A nanobody against a GrpB family protein

The starting nanobody lies along a helix of its target, a GrpB family protein from Saccharophagus degradans. Its CDR1 and CDR2 loops rest on the helix, while CDR3 reaches a strand and a second helix. Structures and changes in binding all come from computer modelling, with no laboratory measurement.

Target sequence: MYLYPYNPLWKDYFALEEALLRQHISCDIEIFHVGSTAVDGLVAKNCIDILGVVQSISEFDMHAGPLPAVGYTNRGEYGIKGRRYFVGERIEPSYKIHLHVFEKGHAQIQRHRNFVALMRADPKRVQALNNFKRLLSEQFPHNKGAYQQAKAPFYTQLLG

Starting nanobody: QVQLQESGGGLVQPGGSLRLSCAASGRTLSDHPVSWFRQAPGKEREFVAVAAFRIGRIFYADSVQGRFTVSRDDAKNTVYLQMNSLKPEDTAVYYCAINEYLSDNTVKRYWGQGTQVTVSA

Co-folded model of the target and the binder:
């Protein structure tokens, strides 16, 4: 329902979004593809998670003004102190976007990057998470929120 | 190992045209988004275009929109940047690039060597 088999086009969607962000953000920013869509073979929601790393979050704030006009809705910190969180959606092709921006040194940066590294390093982790996601989606076929909450222990165990 | 080779640069007068080529070995370019960047002397490398051929989408920087066109020849494993109505401001070394997702948690951008474009009277 809300989970898709791995889609190699997710890399294309990320490349398009990276280019858009670099065109519209005029301060220095490192941009990474993160989350499940960045991991070959991993089932995921059709949502591109993007990590932005900046030297100064206050400088980023001064340069992020163009983002709403290109489809990035500013959600502020949205529960994570020091984050700038943006959400977007494209229609054709259809996909969602979550942009997470942090100042260099923020703990969430390494958390995002470690997820991808650990999953890519071991195909058994990909298989385990795919099986767990499928089990949970069968338990919560129409409640994405409950599914997302039930997944949290896996990420805590993986990331420590 | 991925290798990218740009060619087709040169000296051209304002208003002229050039076609740059990006040829690849080690990877099939039609399977990757292909980007063009440029770097003028003393400036940071800047985005020019990205082509996501598998989904039929090409984005251009505002400064080149309407003047530059990306195309490809799959038989030659080559991507082209057609540059028309060239201006002195387009003077730069032009690079093509692809991203590769590595097993060690990186998305590595592979660059070509670059090709010089000079627009002057």
């Amino acid at each position: 329902m809300y989970l898709y088999p791995y889609n190699p086009l997710w890399k294309d969607y990320f490349a398009l979004e990276e280019a858009l962000l670099r065109q519209h953000i005029s301060c220095d920013i490192e941009i990474f593809h993160v989350g499940s869509t960045a991991v070959d073979g991993l089932v995921a929601k059709n949502c591109i998670d993007i990590l932005g790393v900046v030297q100064s979050i206050s400088e980023f704030d001064m340069h992020a003004g163009p983002l709403p006009a290109v489809g990035y809705t500013n959600r502020g910190e949205y529960g994570i102190k020091g984050r700038r969180y943006f959400v977007g959606e494209r229609i054709e092709p259809s996909y969602k976007i979550h942009l997470h921006v942090f100042e260099k040194g923020h703990a969430q940066i390494q958390r995002h990057r470690n997820f991808v590294a650990l999953m890519r390093a071991d195909p058994k982790r990909v298989q385990a998470l795919n099986n767990f996601k499928r089990l949970l989606s069968e338990q919560f076929p129409h409640n994405k929120g409950a599914y997302q909450q039930a997944k949290a222990p896996f990420y805590t165990q993986l990331l420590g | 190992q991925v290798q990218l080779q740009e060619s087709g640069g040169g000296l051209v007068q304002p208003g002229g045209s050039l076609r740059l080529s990006c040829a690849a070995s080690g990877r099939t370019l039609s399977d990757h988004p292909v980007s063009w960047f440029r770097q003028a002397p003393g400036k940071e490398r800047e985005f020019v275009a990205v082509a996501a051929f598998r989904i039929g989408r090409i984005f251009y920087a505002d400064s080149v929109q309407g003047r530059f066109t990306v195309s490809r020849d799959d038989a030659k494993n080559t991507v082209y940047l057609q540059m028309n109505s060239l201006k002195p401001e387009d003077t730069a070394v032009y690079y093509c690039a692809i991203n590769e997702y590595l097993s060690d948690n990186t998305v590595k951008r592979y660059w070509g060597q670059g090709t010089q474009v000079t627009v002057s009277a």

Residues are numbered sequentially along each chain, not by an antibody scheme. Swaps are always in the nanobody, and each candidate is compared with the parent, the best design so far.

What happens with p.Phe59Val and p.Tyr101His? In CDR2, Phe59 grazes target Leu16. In CDR3, Tyr101 lies against target Lys11, His33 and Arg120, hydrogen bonding to His33. Prediction: computed binding goes down, and no reliable pose emerges. Both side chains shrink, which may cost contact, but their effects cannot be separated.

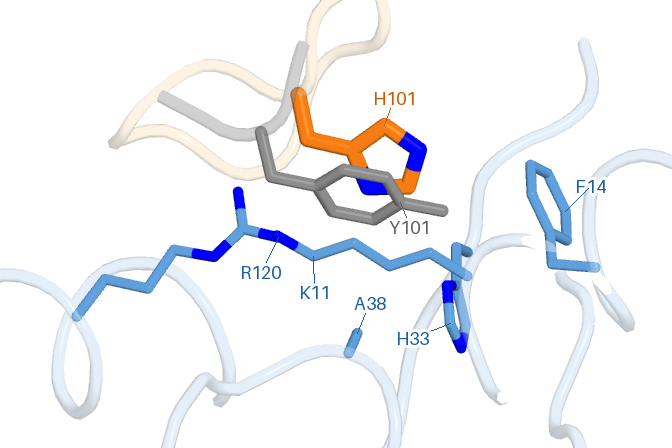
The p.Tyr101His swap near target Lys11, His33 and Arg120, with the old side chain gray, the new one orange and target residues blue. Dashes in these pictures mark polar contacts in a single prediction; the discussion ignores those that don't recur across predictions.

How do p.Val34Met and p.Ala52Gly fare? Val34 in CDR1 has no consistent target contact, while Ala52 in CDR2 touches target Asp12 and Leu16. Prediction: the pair is very damaging and leaves the pose uncertain. Glycine may loosen the loop, or methionine may disturb the nanobody's own packing.

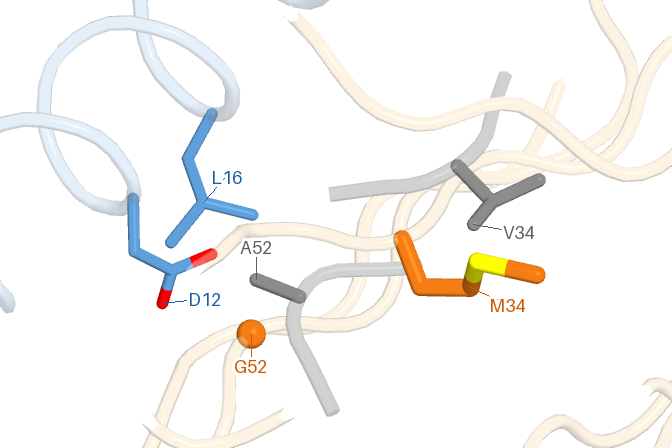
The p.Ala52Gly and p.Val34Met swaps with target Asp12 and Leu16.

What about p.Ile55Gln with p.Arg109Ile? Ile55 in CDR2 rests on target Leu9 and Tyr13. Arg109 in CDR3 forms a salt bridge with target Glu18 but sits near the positive target Arg22. Prediction: the candidate ranks worse, without a dependable pose. A polar group on a hydrophobic patch or the missing charge could be responsible.

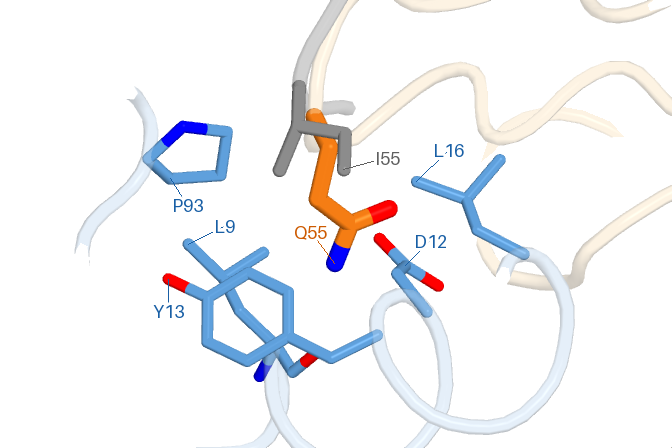
The p.Ile55Gln swap laid onto the parent's pose, near target Leu9 and Tyr13.

What follows from p.Arg54Trp and p.Asn99Arg? Arg54 in CDR2 touches target Leu9, hydrogen bonds to the backbone of target Pro8 and pairs with target Asp12. Asn99 in CDR3 just brushes target Glu18. Prediction: computed binding falls sharply, and the placement is unclear. Tryptophan cannot make the salt bridge, though the added bulk at 99 may also matter.

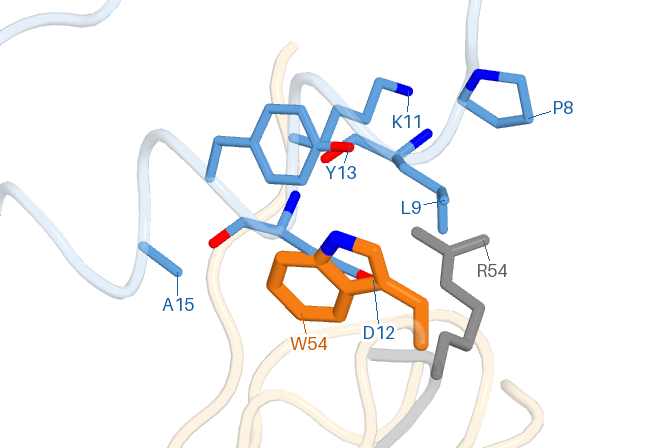
The p.Arg54Trp swap laid onto the parent's pose, near target Pro8, Leu9 and Asp12.

Does p.Lys108Arg matter? This CDR3 lysine makes no lasting contact with the target. Prediction: the swap is tolerated, with about the same rank, and the parent stays. Arginine keeps the charge and likewise finds no partner.

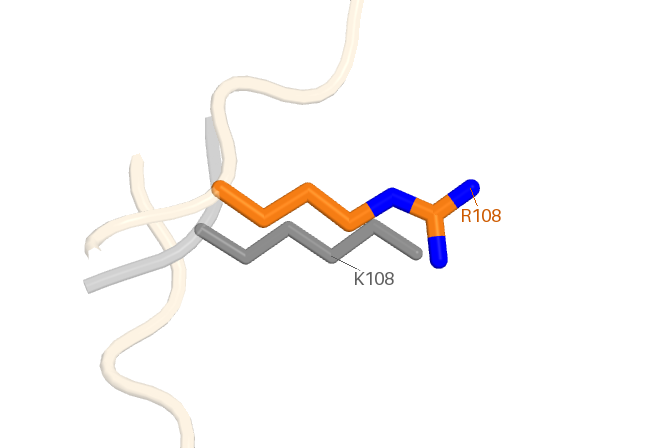
The p.Lys108Arg swap, with no target residue close enough to draw.

What does p.Leu102Phe do? Leu102 in CDR3 hydrogen bonds through its backbone to target Arg120. Prediction: the candidate binds more weakly in the model, with no trustworthy pose. Phenylalanine offers the same backbone, so the ring may fit the loop poorly.

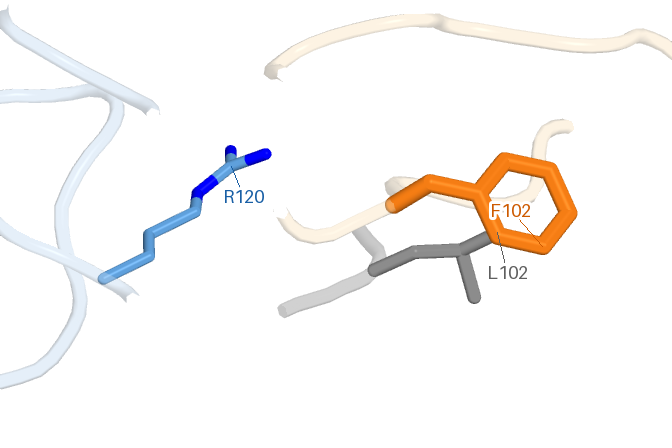
The p.Leu102Phe swap beside target Arg120.

How does p.Arg109Lys compare? Arg109 lies near the oppositely charged target Glu18 and the similarly charged target Arg22. Prediction: affinity is much higher in the model, and this candidate becomes the parent. Lysine keeps the salt bridge and no longer sits close to Arg22. Reduced repulsion may contribute, although nanobody Glu44 now approaches another acid, target Asp28.

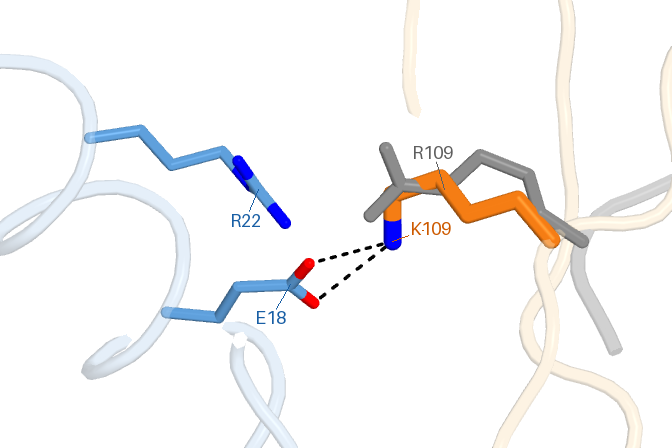
The p.Arg109Lys swap with target Glu18 and Arg22.

What is the effect of p.Arg54Lys? Arg54 touches target Pro8 and Leu9, with its backbone hydrogen bond to Pro8 and its salt bridge to target Asp12. Prediction: this candidate ranks worse. Lysine retains only the Leu9 contact, suggesting that positive charge helps little unless it reaches a partner.

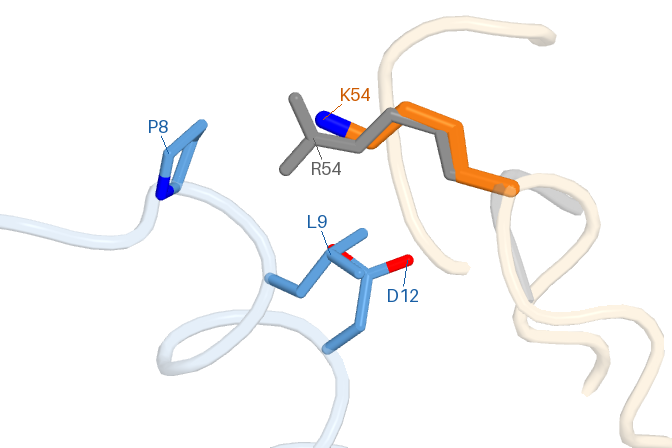
The p.Arg54Lys swap with target Pro8, Leu9 and Asp12.

What happens with p.Tyr101Met? Tyr101 now contacts target Lys11, His33, Ala38 and Arg120, and still hydrogen bonds to His33. Prediction: the swap is highly damaging, and the model cannot place the nanobody with confidence. Methionine lacks both the flat ring and the hydroxyl, and either may be needed.

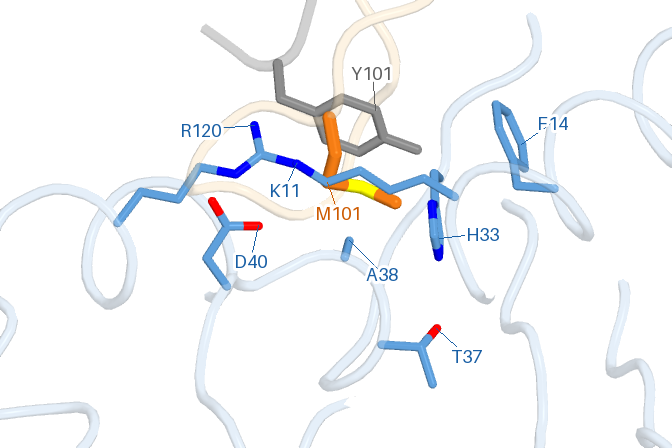
The p.Tyr101Met swap laid onto the parent's pose, near target Lys11, His33, Ala38 and Arg120.

How about p.Tyr101Trp with p.Leu102Tyr? Tyr101 occupies that same site by target His33, and the Leu102 backbone bonds to target Arg120. Prediction: computed binding goes down. Tyr102 preserves the backbone bond, while Trp101 touches target Lys11, Phe14 and Arg120 but loses His33 and Ala38. That loss is a plausible cause, though a ring at 102 may share the blame.

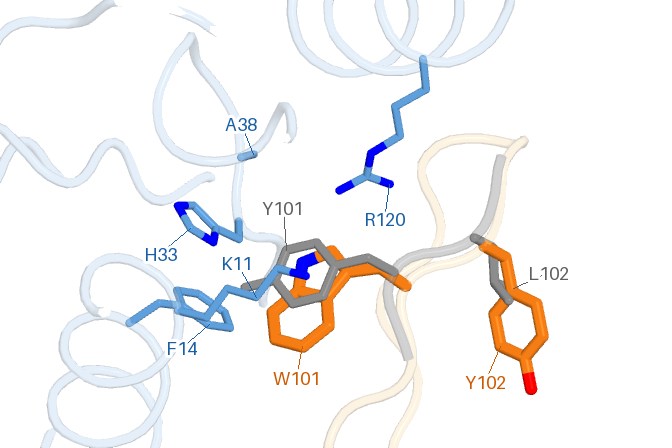
The p.Tyr101Trp and p.Leu102Tyr swaps near target Lys11, Phe14, His33 and Arg120.

What does p.Tyr101Glu bring? Besides bonding to target His33, the tyrosine lies against the positive target Lys11 and Arg120. Prediction: the candidate ranks far worse. Glu101 forms a salt bridge with Arg120 but gives up the other partners, and nanobody Thr106 gains a hydrogen bond to target Arg113. These additions apparently cannot replace tyrosine's broad fit.

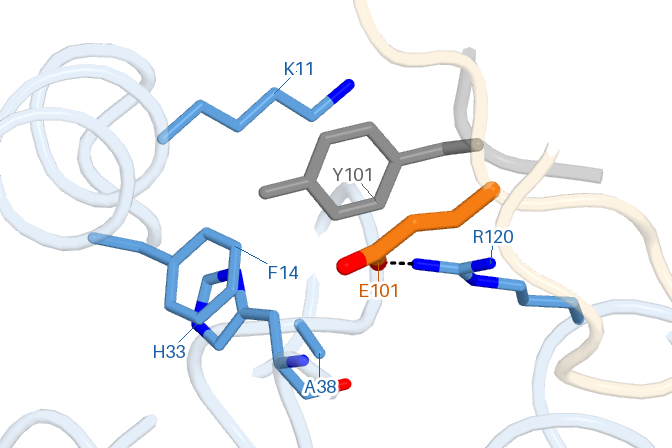
The p.Tyr101Glu swap near target Lys11, His33 and Arg120.

Where do p.Ile55Val and p.Val107Ile lead? Ile55 touches target Leu9, Tyr13 and Leu16, while Val107 in CDR3 touches target His33. Prediction: the nanobody binds much more tightly in the model, and both swaps pass into the new parent. Val55 meets target Leu9, Asp12, Tyr13 and Pro93, and Ile107 rests on target Phe14. Nanobody Asn105 gains a hydrogen bond to the target His33 backbone, and Glu44 leaves target Asp28. A better hydrophobic fit is plausible, but neither swap can be credited alone.

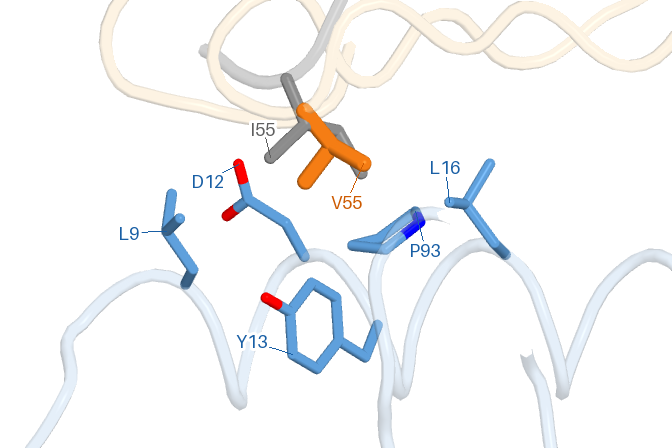
The p.Ile55Val swap with target Leu9, Asp12, Tyr13, Leu16 and Pro93.

What comes of p.Val50Met and p.Asn105Glu? Val50 in CDR2 sits on target Ala19. Asn105 in CDR3 touches target Val116 and hydrogen bonds to target Arg113 and the target His33 backbone. Prediction: computed binding drops steeply, leaving no convincing pose. Methionine may crowd the helix, or glutamate may disrupt the hydrogen bonding, since its side chain cannot donate as asparagine's does.

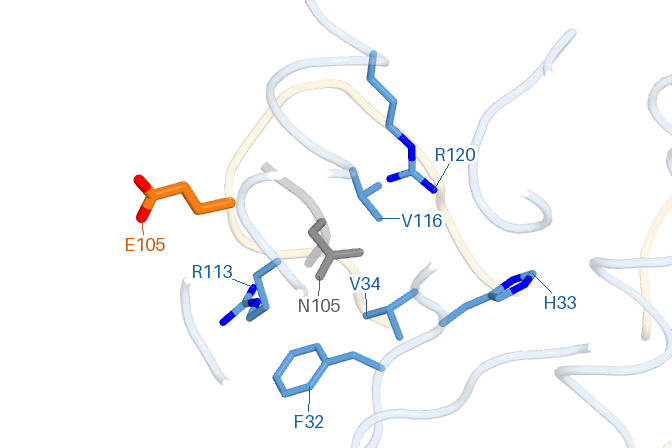
The p.Asn105Glu swap laid onto the parent's pose, near target His33, Arg113 and Val116.

How does p.Lys109Arg fare in this parent? Lys109 now has no stable target contact. Prediction: the candidate ranks worse. Arginine restores the salt bridge to target Glu18, so the contacts do not explain the result. Repulsion from target Arg22 is therefore unlikely to be the whole reason lysine is favored.

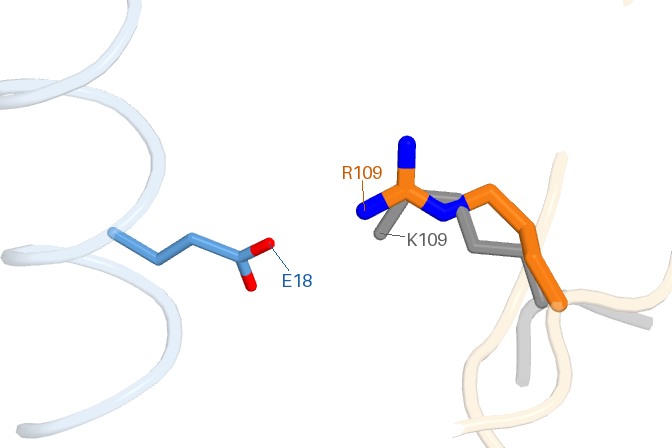
The p.Lys109Arg swap beside target Glu18.

What does p.Pro33Val change? Pro33 in CDR1 lies against target Asp12 and Ala15. Prediction: the swap is advantageous and joins the parent. Val33 touches only Ala15, and the pose shifts. Nanobody Val50 and Phe59 gain contact with target Leu16, and Tyr101 regains its hydrogen bond to target His33, while Arg54 loses its bond to target Pro8. Removing proline's constraint may let the loops settle more favorably.

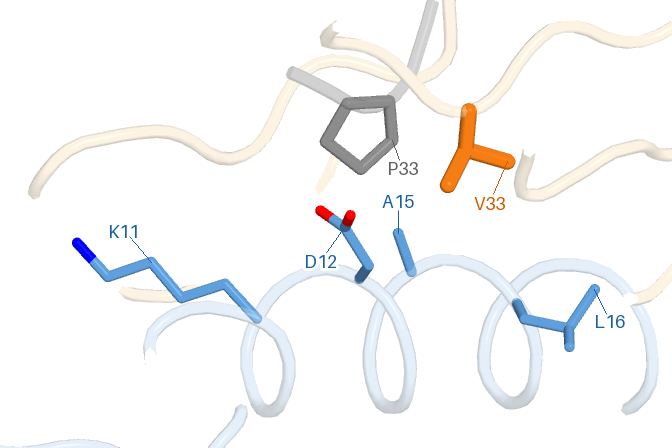
The p.Pro33Val swap with target Lys11, Asp12, Ala15 and Leu16.

Does p.Ser103Glu make a difference? Ser103 in CDR3 hydrogen bonds through its backbone to target Arg120. Prediction: computed binding is essentially unchanged, and the parent is kept. Glutamate makes the same bond without adding a salt bridge, so the side chain seems to matter little.

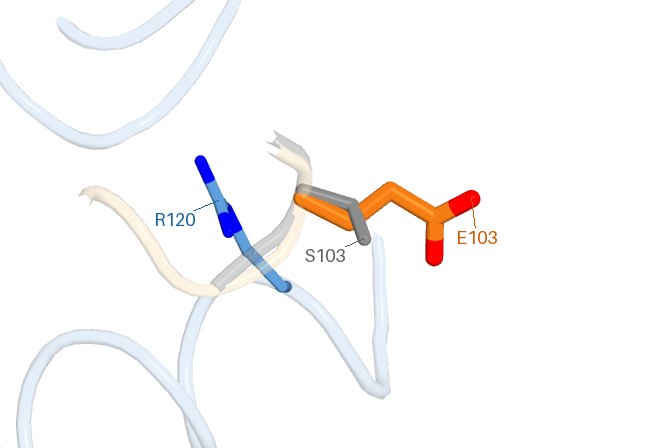
The p.Ser103Glu swap beside target Arg120.

What does p.Arg54Lys do in the shifted pose? Arg54 touches target Leu9 and pairs with target Asp12. Prediction: the swap is tolerated, ranking about level, and is not carried forward. This time lysine keeps both the Leu9 contact and the salt bridge, which probably explains the difference from its earlier outcome.

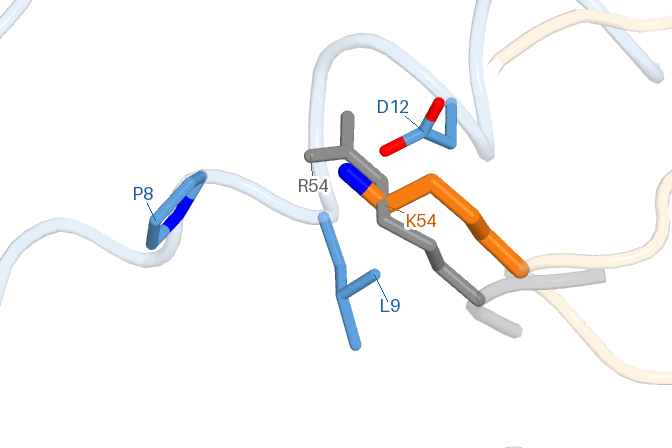
The p.Arg54Lys swap with target Pro8, Leu9 and Asp12.

The best design carries p.Pro33Val, p.Ile55Val, p.Val107Ile and p.Arg109Lys. It is predicted to bind much more tightly than the start, with a confidently modelled interface.

Final nanobody: QVQLQESGGGLVQPGGSLRLSCAASGRTLSDHVVSWFRQAPGKEREFVAVAAFRVGRIFYADSVQGRFTVSRDDAKNTVYLQMNSLKPEDTAVYYCAINEYLSDNTIKKYWGQGTQVTVSA

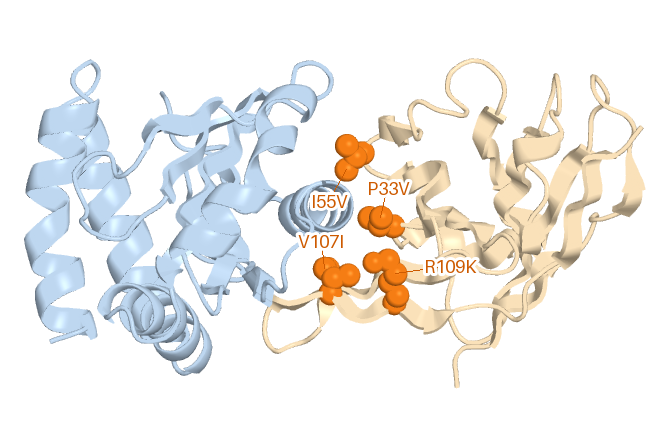
The final complex, with the target pale blue, the nanobody pale orange and side chains that differ from the start as orange spheres.

The predictions favor hydrophobic cover along the target helix. Nanobody Val33 meets target Ala15, while Val50, Ala52 and Phe59 gather around target Leu16. Nanobody Val55 fits by target Tyr13 and Pro93, and Ile107 by target Phe14, though these two were only tested together.

Among polar contacts, the models favor a positive side chain at nanobody position 54 that reaches target Asp12, and tyrosine at 101, packed by target Lys11 and Phe14 and bonded to His33. The backbones of nanobody Ser103 and Asn105 bond to target Arg120 and His33 respectively. At nanobody position 109, lysine is preferred to arginine.

The predictions argue against methionine or glutamate at 101 and phenylalanine at 102. With less certainty, since these came in pairs, they also discourage bulk at 50, glycine at 52, glutamine at 55 and an acid at 105. An added salt bridge is not enough by itself to raise predicted affinity.